# Nanobody substitutions against a mycobacterial YbjN domain

The target is a YbjN domain-containing protein from Mycobacteriaceae, and the sequence used here may be just one domain of it.

Target sequence: MATLADRLAAVLAEVLAVDSEPDGALTVRHDGTLASLRVVPIADDLELVSLTQILGWDLPLTMTLRQRAAEQADLSQLGTVTLVEKDAESADAMLRYNFPGTGLTDDALRTLVLLVLAKGVDIRGVLTG

Starting nanobody: QVQLVESGGGLVQAGGSLRLSCAVSGRISSNALIGWFRQAPGKEREFVAGILWSDGTTYVADSAKGRFTISRDNAKNSVYLQMDSLKPEDTALYYCAAAPPWLTGGYYRTYLYDYWGQGTQVTVSS

In silico complex, binder last:
């Protein structure tokens, strides 16, 4: 029986540029963004898929960036938009989404990840445009 | 903007040592991933060692384990690669590079790194 991690890697490789890492993470390249997916066990029969997508790295920290990030975080239903402020002048922006993967079909896994990644690309456009 | 400037390369006999430095300037995350890569003639860039700025976690390629040590100096915004027991196969152009820290699972992959230095040549003679 295939593990969730194996299933995830296989279904995403059909539609995305996916690289498997030695520590079990998947690195995904999508429309100029990078994302990492990890399978996190939380109970014997329950595993989460943890997705982090970089929306921007080392962005100038302006009032406009803060406002846009907050607005996108309020609008998002598939993931949390977060600014990580590094100092008074810069921040990183990311989309984080965790979902239970145990019991999802291969089609559901593929569709959900693609939707989240596409949303992240849109959000990056808003944050950097 | 972020700039990375390597220094410390040169010619050394096999068995010798060199210390490479990477000076980081501009706005960079205090938690960035800084990596050293090398490229021998006719080969692709390959990962040598990396360090996570925030907590000092290090990554060292198998070919370099036990011989190379990576370290950081936050006060000088610098990362160092100490290379001991050098072999002729270590001859290459060595690059310093910076990546976001959030994707450390792929620390050895060049495409994770957004910023690259110009490189410093290391030549190890037999």
């Amino acid at each position: 029986m295939a593990t969730l991690a194996d299933r995830l890697a296989a279904v995403l490789a059909e539609v995305l540029a996916v690289d498997s890492e030695p520590d079990g993470a998947l690195t995904v390249r999508h429309d100029g963004t990078l994302a990492s997916l990890r399978v996190v066990p939380i109970a014997d029969d329950l595993e989460l898929v943890s997705l982090t997508q970089i929306l921007g790295w080392d962005l100038p920290l302006t009032m406009t960036l803060r406002q846009r990030a907050a607005e996108q975080a309020d609008l998002s239903q598939l993931g949390t938009v977060t600014l990580v402020e590094k100092d008074a002048e810069s921040a990183d922006a990311m989309l984080r989404y965790n979902f239970p993967g145990t019991g999802l079909t291969d089609d559901a896994l593929r569709t959900l990840v693609l939707l989240v990644l596409a949303k992240g690309v849109d959000i990056r456009g808003v944050l950097t445009g | 903007q972020v700039q990375l400037v390597e220094s410390g390369g040169g010619l050394v006999q096999a068995g010798g040592s060199l210390r490479l430095s990477c000076a980081v300037s501009g706005r960079i995350s205090s938690n960035a991933l800084i990596g050293w890569f090398r490229q021998a003639p006719g080969k692709e860039r390959e990962f040598v060692a990396g360090i996570l700025w925030s907590d000092g976690t290090t990554y060292v390629a198998d070919s370099a384990k036990g011989r190379f040590t990576i370290s950081r100096d936050n006060a000088k915004n610098s990362v160092y690669l100490q290379m001991d027991s050098l072999k002729p196969e270590d001859t290459a152009l060595y690059y310093c590079a910076a990546a976001p820290p959030w994707l450390t699972g792929g620390y050895y992959r060049t495409y994770l790194y957004d910023y690259w230095g110009q490189g410093t040549q290391v030549t190890v003679s037999s």

The site consists mostly of β-strands. Its hydrophobic part includes the target's Leu34, Ala35, Ile54, Val84 and Met94, with Trp57 on a nearby loop. Polar target residues complete the surface, among them Thr27 and the acidic Asp19, Glu21 and Asp92. The starting nanobody meets this site mainly through its CDR3 loop, with some help from CDR1.

All structures and binding outcomes here are computational predictions, not measured results. Residues are numbered sequentially along each chain, without an antibody numbering scheme. Each mutant is made from, and compared with, the best design so far, called the incumbent.

## 1. Y108H

The binder's Tyr108, in CDR3, hydrogen-bonds to the target's Glu21 and rests against Glu21 and Pro22. With histidine there, the mutant ranks higher and becomes the incumbent.

His108 keeps the hydrogen bond and gives up the packing. This suggests that a compact polar group suits the spot beside Glu21 better than a bulky phenol ring.

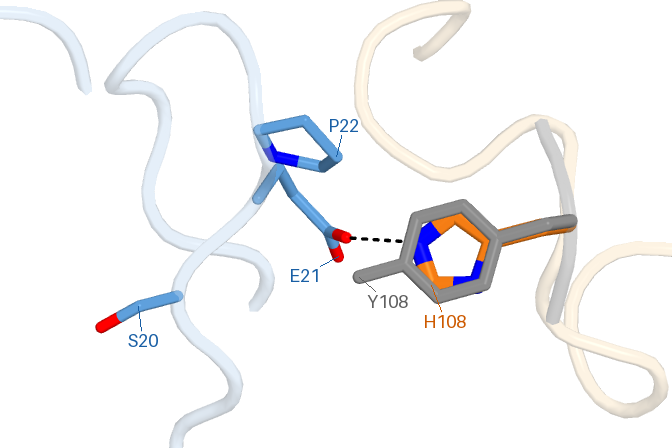
Y108H, with the old side chain in gray, the new one in orange, and target residues Ser20, Glu21 and Pro22 in blue. Throughout, dashed lines are the polar contacts of just the one model drawn; a bond that most other predictions lack is treated as absent in the text.

## 2. L112S

Leu112 in CDR3 only grazes the target's Leu34. By the model, the serine mutant is far less likely to bind, and it is dropped.

No reliable placement on the target emerges. So slight a contact does not explain the loss, though leucine may support the shape of CDR3 in a way that a small polar residue cannot.

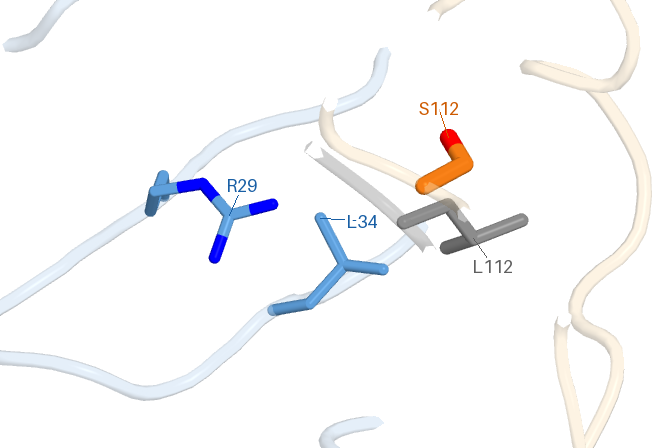
L112S beside target residues Arg29 and Leu34.

## 3. P100Q+L103R

The binder's Pro100 lies against the target's Trp57, while Leu103 nestles among target residues Leu34, Ala35, Ser36, Thr52 and Ile54. The pair ranks far lower, so the incumbent stands.

The model cannot place this mutant with confidence. Burying a charged arginine in a largely nonpolar patch is a plausible cause, and losing proline could loosen the loop, but the two effects cannot be separated.

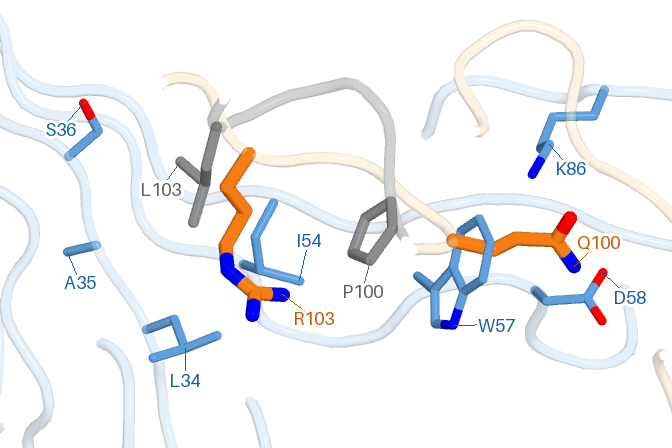
P100Q+L103R laid onto the earlier design's pose, with target residues including Leu34, Ser36, Ile54 and Trp57.

## 4. W102Y+G106T

Trp102 in CDR3 contacts the target's Ile54, Val84, Asp92 and Met94, and hydrogen-bonds to Asp92. The binder's Gly106 just brushes Glu21 and Thr27. This mutant ranks higher, and both substitutions join Y108H in the incumbent.

Tyr102 retains the hydrogen bond and the contacts with Asp92 and Met94, but lets go of Ile54 and Val84. Thr106 now sits against the target's Thr27 and hydrogen-bonds to it. Elsewhere, the binder's Arg109 loses its salt bridge to Asp19. The new threonine pairing may outweigh these losses, or the smaller ring may fit better; neither substitution is tested alone.

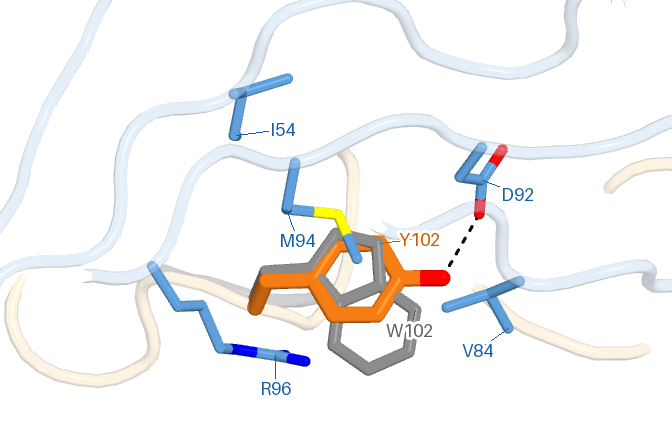
W102Y among target residues Ile54, Val84, Asp92, Met94 and Arg96.

## 5. P100E+R109K

In the incumbent, Pro100 leans on the target's Ile54 and Trp57. The binder's Arg109 lies along Asp19, hydrogen-bonds to the backbone of Ser20 and forms a salt bridge with Glu21. The model rates the mutant far less likely to bind, and it is set aside.

Its contacts are too uncertain to read. Lysine keeps the positive charge but lacks arginine's broad array of hydrogen-bond donors, while glutamate brings a charge to a hydrophobic surface. Either could be responsible.

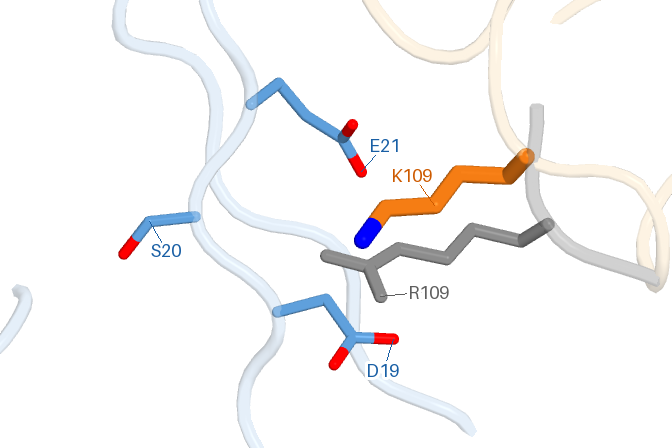
R109K beside target residues Asp19, Ser20 and Glu21.

## 6. L112M+Y115V

The binder's Leu112 makes marginal contact with the target's Leu34, and its Tyr115 rests on Trp57. Together the substitutions rank far lower, and neither is kept.

The model finds no convincing complex. Valine may be too short to reach Trp57, or flexible methionine may fail to replace leucine in supporting the loop.

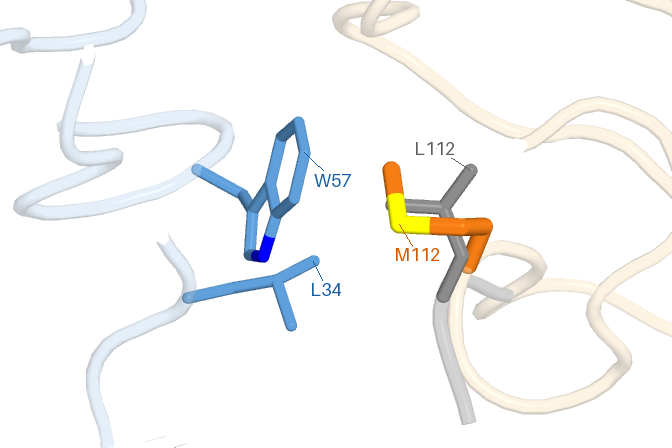
L112M with target residues Leu34 and Trp57.

## 7. P101Y+D114F

Both CDR3 residues neighbor the target's Trp57: Pro101 touches it lightly, and Asp114 sits against it. The result ranks far below the incumbent, which stays.

No dependable bound structure results. Aromatic rings can stack with tryptophan, but these may crowd the space around it, and removing proline may also alter the loop's shape.

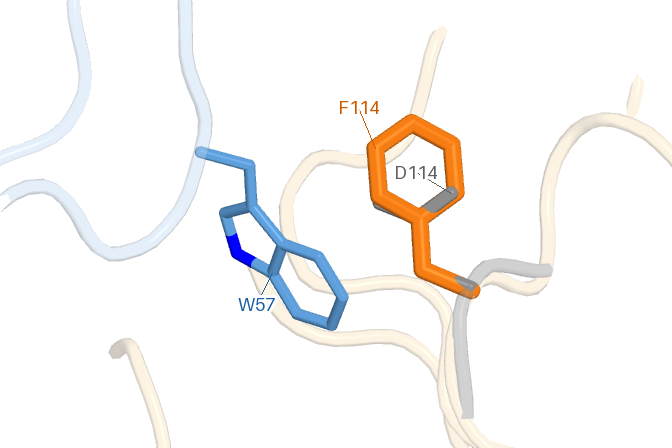
D114F laid onto the earlier design's pose, next to the target's Trp57.

## 8. R109N

This substitution changes only the binder's Arg109, which engages the target's Asp19, Ser20 backbone and Glu21. Binding becomes far less likely, by the model, and arginine is retained.

The mutant has no trustworthy pose. Asparagine is shorter and neutral, so it cannot form the salt bridge to Glu21. The acidic strand probably calls for arginine's charge, its reach, or both.

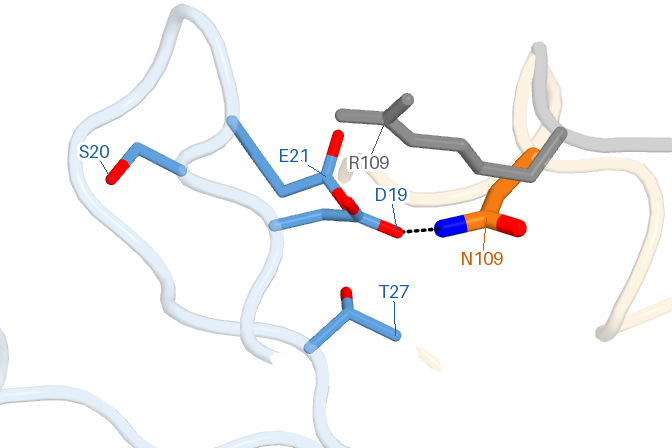
R109N with target residues Asp19, Ser20, Glu21 and Thr27.

## 9. H108Q

The binder's His108 hydrogen-bonds to the target's Glu21. Glutamine ranks about the same, so the incumbent keeps histidine.

Gln108 also hydrogen-bonds to Glu21 and adds contact with Pro22, while Arg27 in CDR1 gains packing against the target's Asp87. These additions bring no clear benefit. The position seems to accept either medium-sized polar side chain.

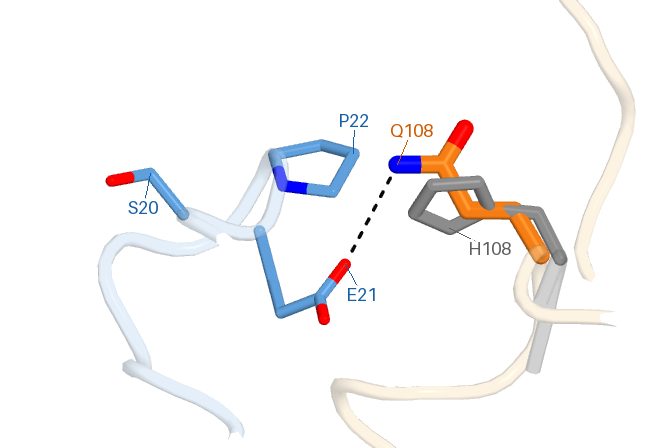
H108Q beside target residues Ser20, Glu21 and Pro22.

## 10. A99I

Ala99, near the start of CDR3, has only a glancing contact with the target's Trp57. Isoleucine ranks far lower and is not carried forward.

The model leaves the binding geometry unresolved. The old contact offers little explanation, but a larger, branched side chain may not fit at the base of the loop.

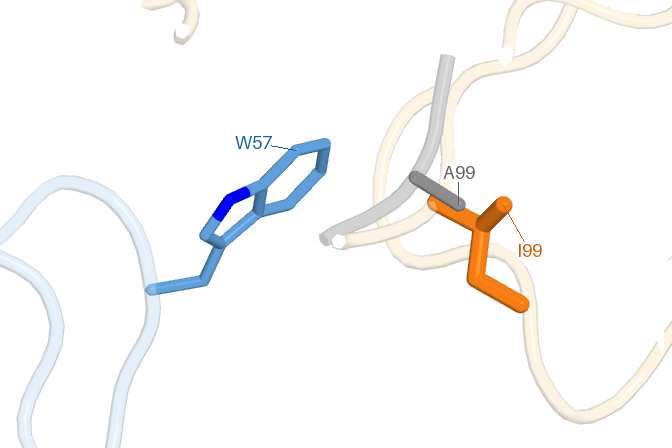
A99I near the target's Trp57.

## 11. P100E+R109N

The binder's Pro100 covers the target's Ile54 and Trp57, and its Arg109 spans the strand from Asp19 to Glu21. By the model, this combination is far less likely to bind, leaving the incumbent unchanged.

There is no credible pose to inspect. R109N alone already causes a large drop, so the result says little about glutamate at position 100.

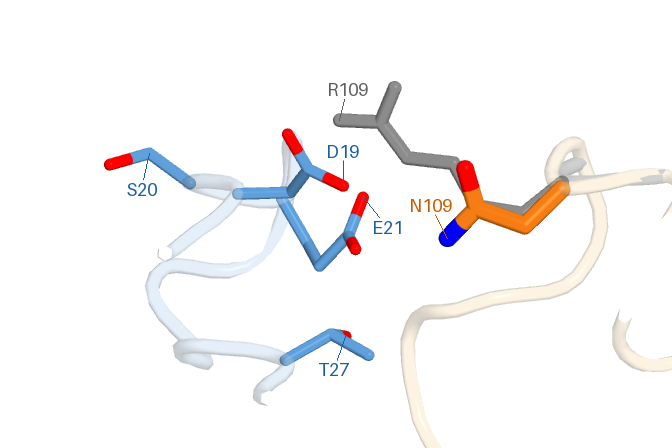
R109N laid onto the earlier design's pose, with target residues Asp19, Ser20, Glu21 and Thr27.

## 12. P100V+G105D

Here Pro100, the binder's contact with Ile54 and Trp57, changes along with Gly105, which skims the target's Glu21, Pro22, Asp23 and Arg38. The mutant ranks far lower and is discarded.

Its placement is unreliable. Aspartate could be repelled by Glu21 and Asp23, or strain a turn that needs glycine. Valine preserves hydrophobicity but not proline's backbone constraint, so it may contribute too.

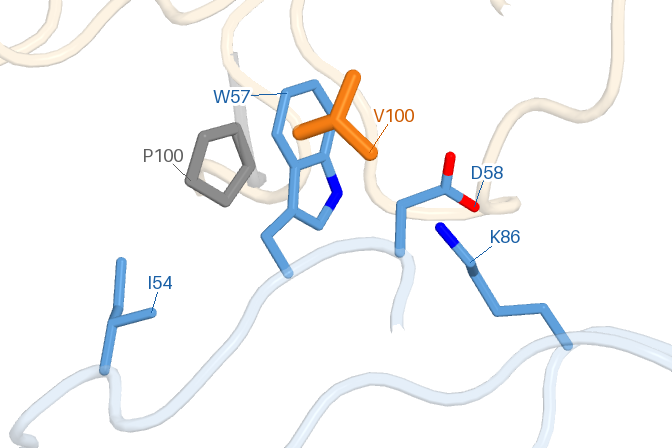
P100V laid onto the earlier design's pose, with target residues Ile54, Trp57, Asp58 and Lys86.

## 13. H108Y

The binder's His108, hydrogen-bonded to the target's Glu21, reverts to tyrosine, now with Tyr102 and Thr106 present. The reversion ranks lower, and histidine stays.

Tyr108 keeps the hydrogen bond and again rests on Glu21 and Pro22. In the rest of CDR3, Tyr102 gains contact with Ile54, Thr106 gains contact with Glu21, and Arg109 recovers its salt bridge to Asp19. However, Thr106 loses its hydrogen bond to Thr27. The larger ring may shift the loop unfavorably despite the added contacts. That lost bond is unlikely to be the whole reason, since histidine also outranks tyrosine when position 106 is glycine.

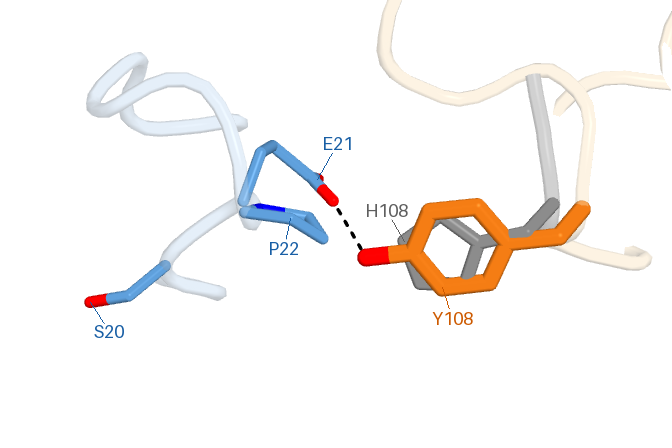
H108Y beside target residues Ser20, Glu21 and Pro22.

## 14. N31D+D114S

Asn31 in CDR1 lies against the target's Lys86, and Asp114 in CDR3 against Trp57. The ranking is essentially unchanged, and the incumbent remains.

Asp31 scarcely reaches Lys86 and forms no salt bridge, despite the opposite charges. Ser114 maintains contact with Trp57. Both positions appear to tolerate these small polar residues, although opposing effects could be cancelling.

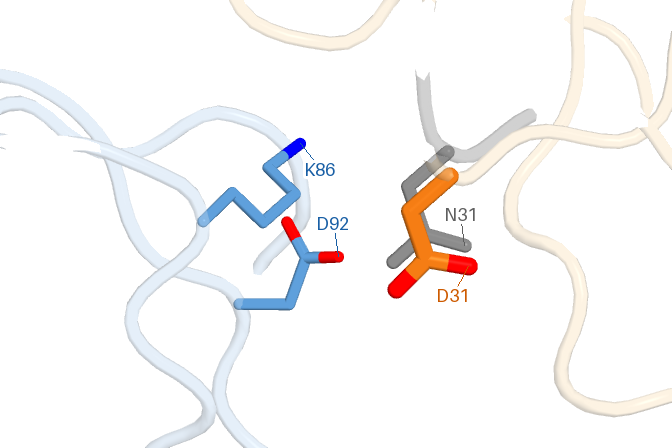
N31D with target residues Lys86 and Asp92.

## 15. A99L

Leucine replaces the binder's Ala99, which sits at the fringe of the target's Trp57. The model judges the mutant far less likely to bind, so alanine is kept.

As with isoleucine, no well-defined complex appears. The two side chains branch differently yet fare alike, which points to size as the likely problem.

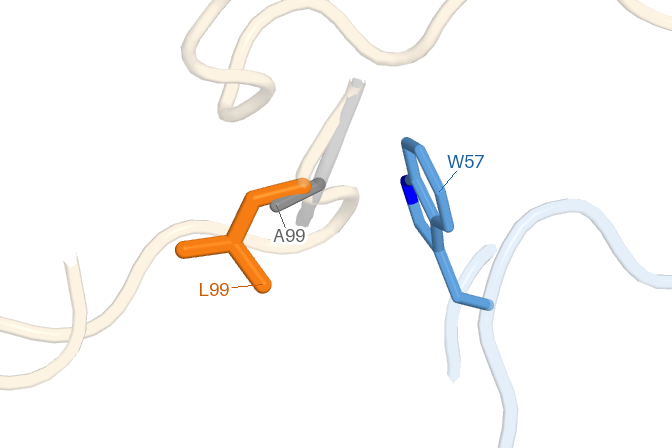
A99L laid onto the earlier design's pose, near the target's Trp57.

## The best design and what the target wants

The best design is mutant 4, which carries W102Y+G106T+Y108H relative to the start. It ranks far higher than the starting nanobody, and its interface is predicted with moderate confidence.

Final sequence: QVQLVESGGGLVQAGGSLRLSCAVSGRISSNALIGWFRQAPGKEREFVAGILWSDGTTYVADSAKGRFTISRDNAKNSVYLQMDSLKPEDTALYYCAAAPPYLTGTYHRTYLYDYWGQGTQVTVSS

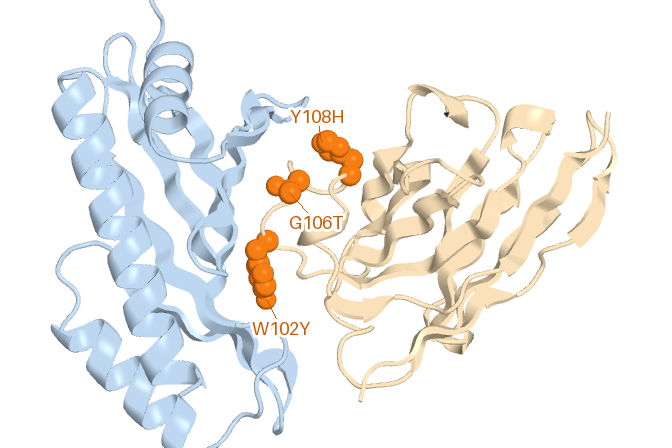
The whole final complex, with the target in pale blue, the binder in pale orange, and the side chains changed by W102Y+G106T+Y108H as orange spheres.

The predictions favor a binder whose CDR3 covers the target's hydrophobic surface. Leu103 occupies the patch around Leu34 and Ile54, Pro100 meets Ile54 and Trp57, and Tyr115 also rests on Trp57. These binder residues are replaced only in double mutants, so their individual importance is inferred. CDR1 adds to the interface, with Arg27 forming salt bridges to the target's Asp87 and Glu89, Ile28 against Trp57 and Asp58, and Asn31 against Lys86.

At the target's acidic strand, the model favors a long, positive arginine at binder position 109 and a medium-sized polar residue at 108, histidine or glutamine rather than tyrosine. Tyr102 and Thr106 are favored as a pair, offering hydroxyl groups to the target's Asp92 and Thr27. Binder positions 31 and 114 seem to allow some variation among small polar residues.

The predictions argue most clearly against bulk at binder position 99, serine at 112 and asparagine at 109. Double mutants also caution against replacing Pro100 or Pro101, putting charge into the hydrophobic patch, or adding an acid near the target's Glu21 and Asp23. Ala99 and Leu112 hardly contact the target, yet changing either can sharply reduce predicted binding, so a light contact does not make a position free to vary.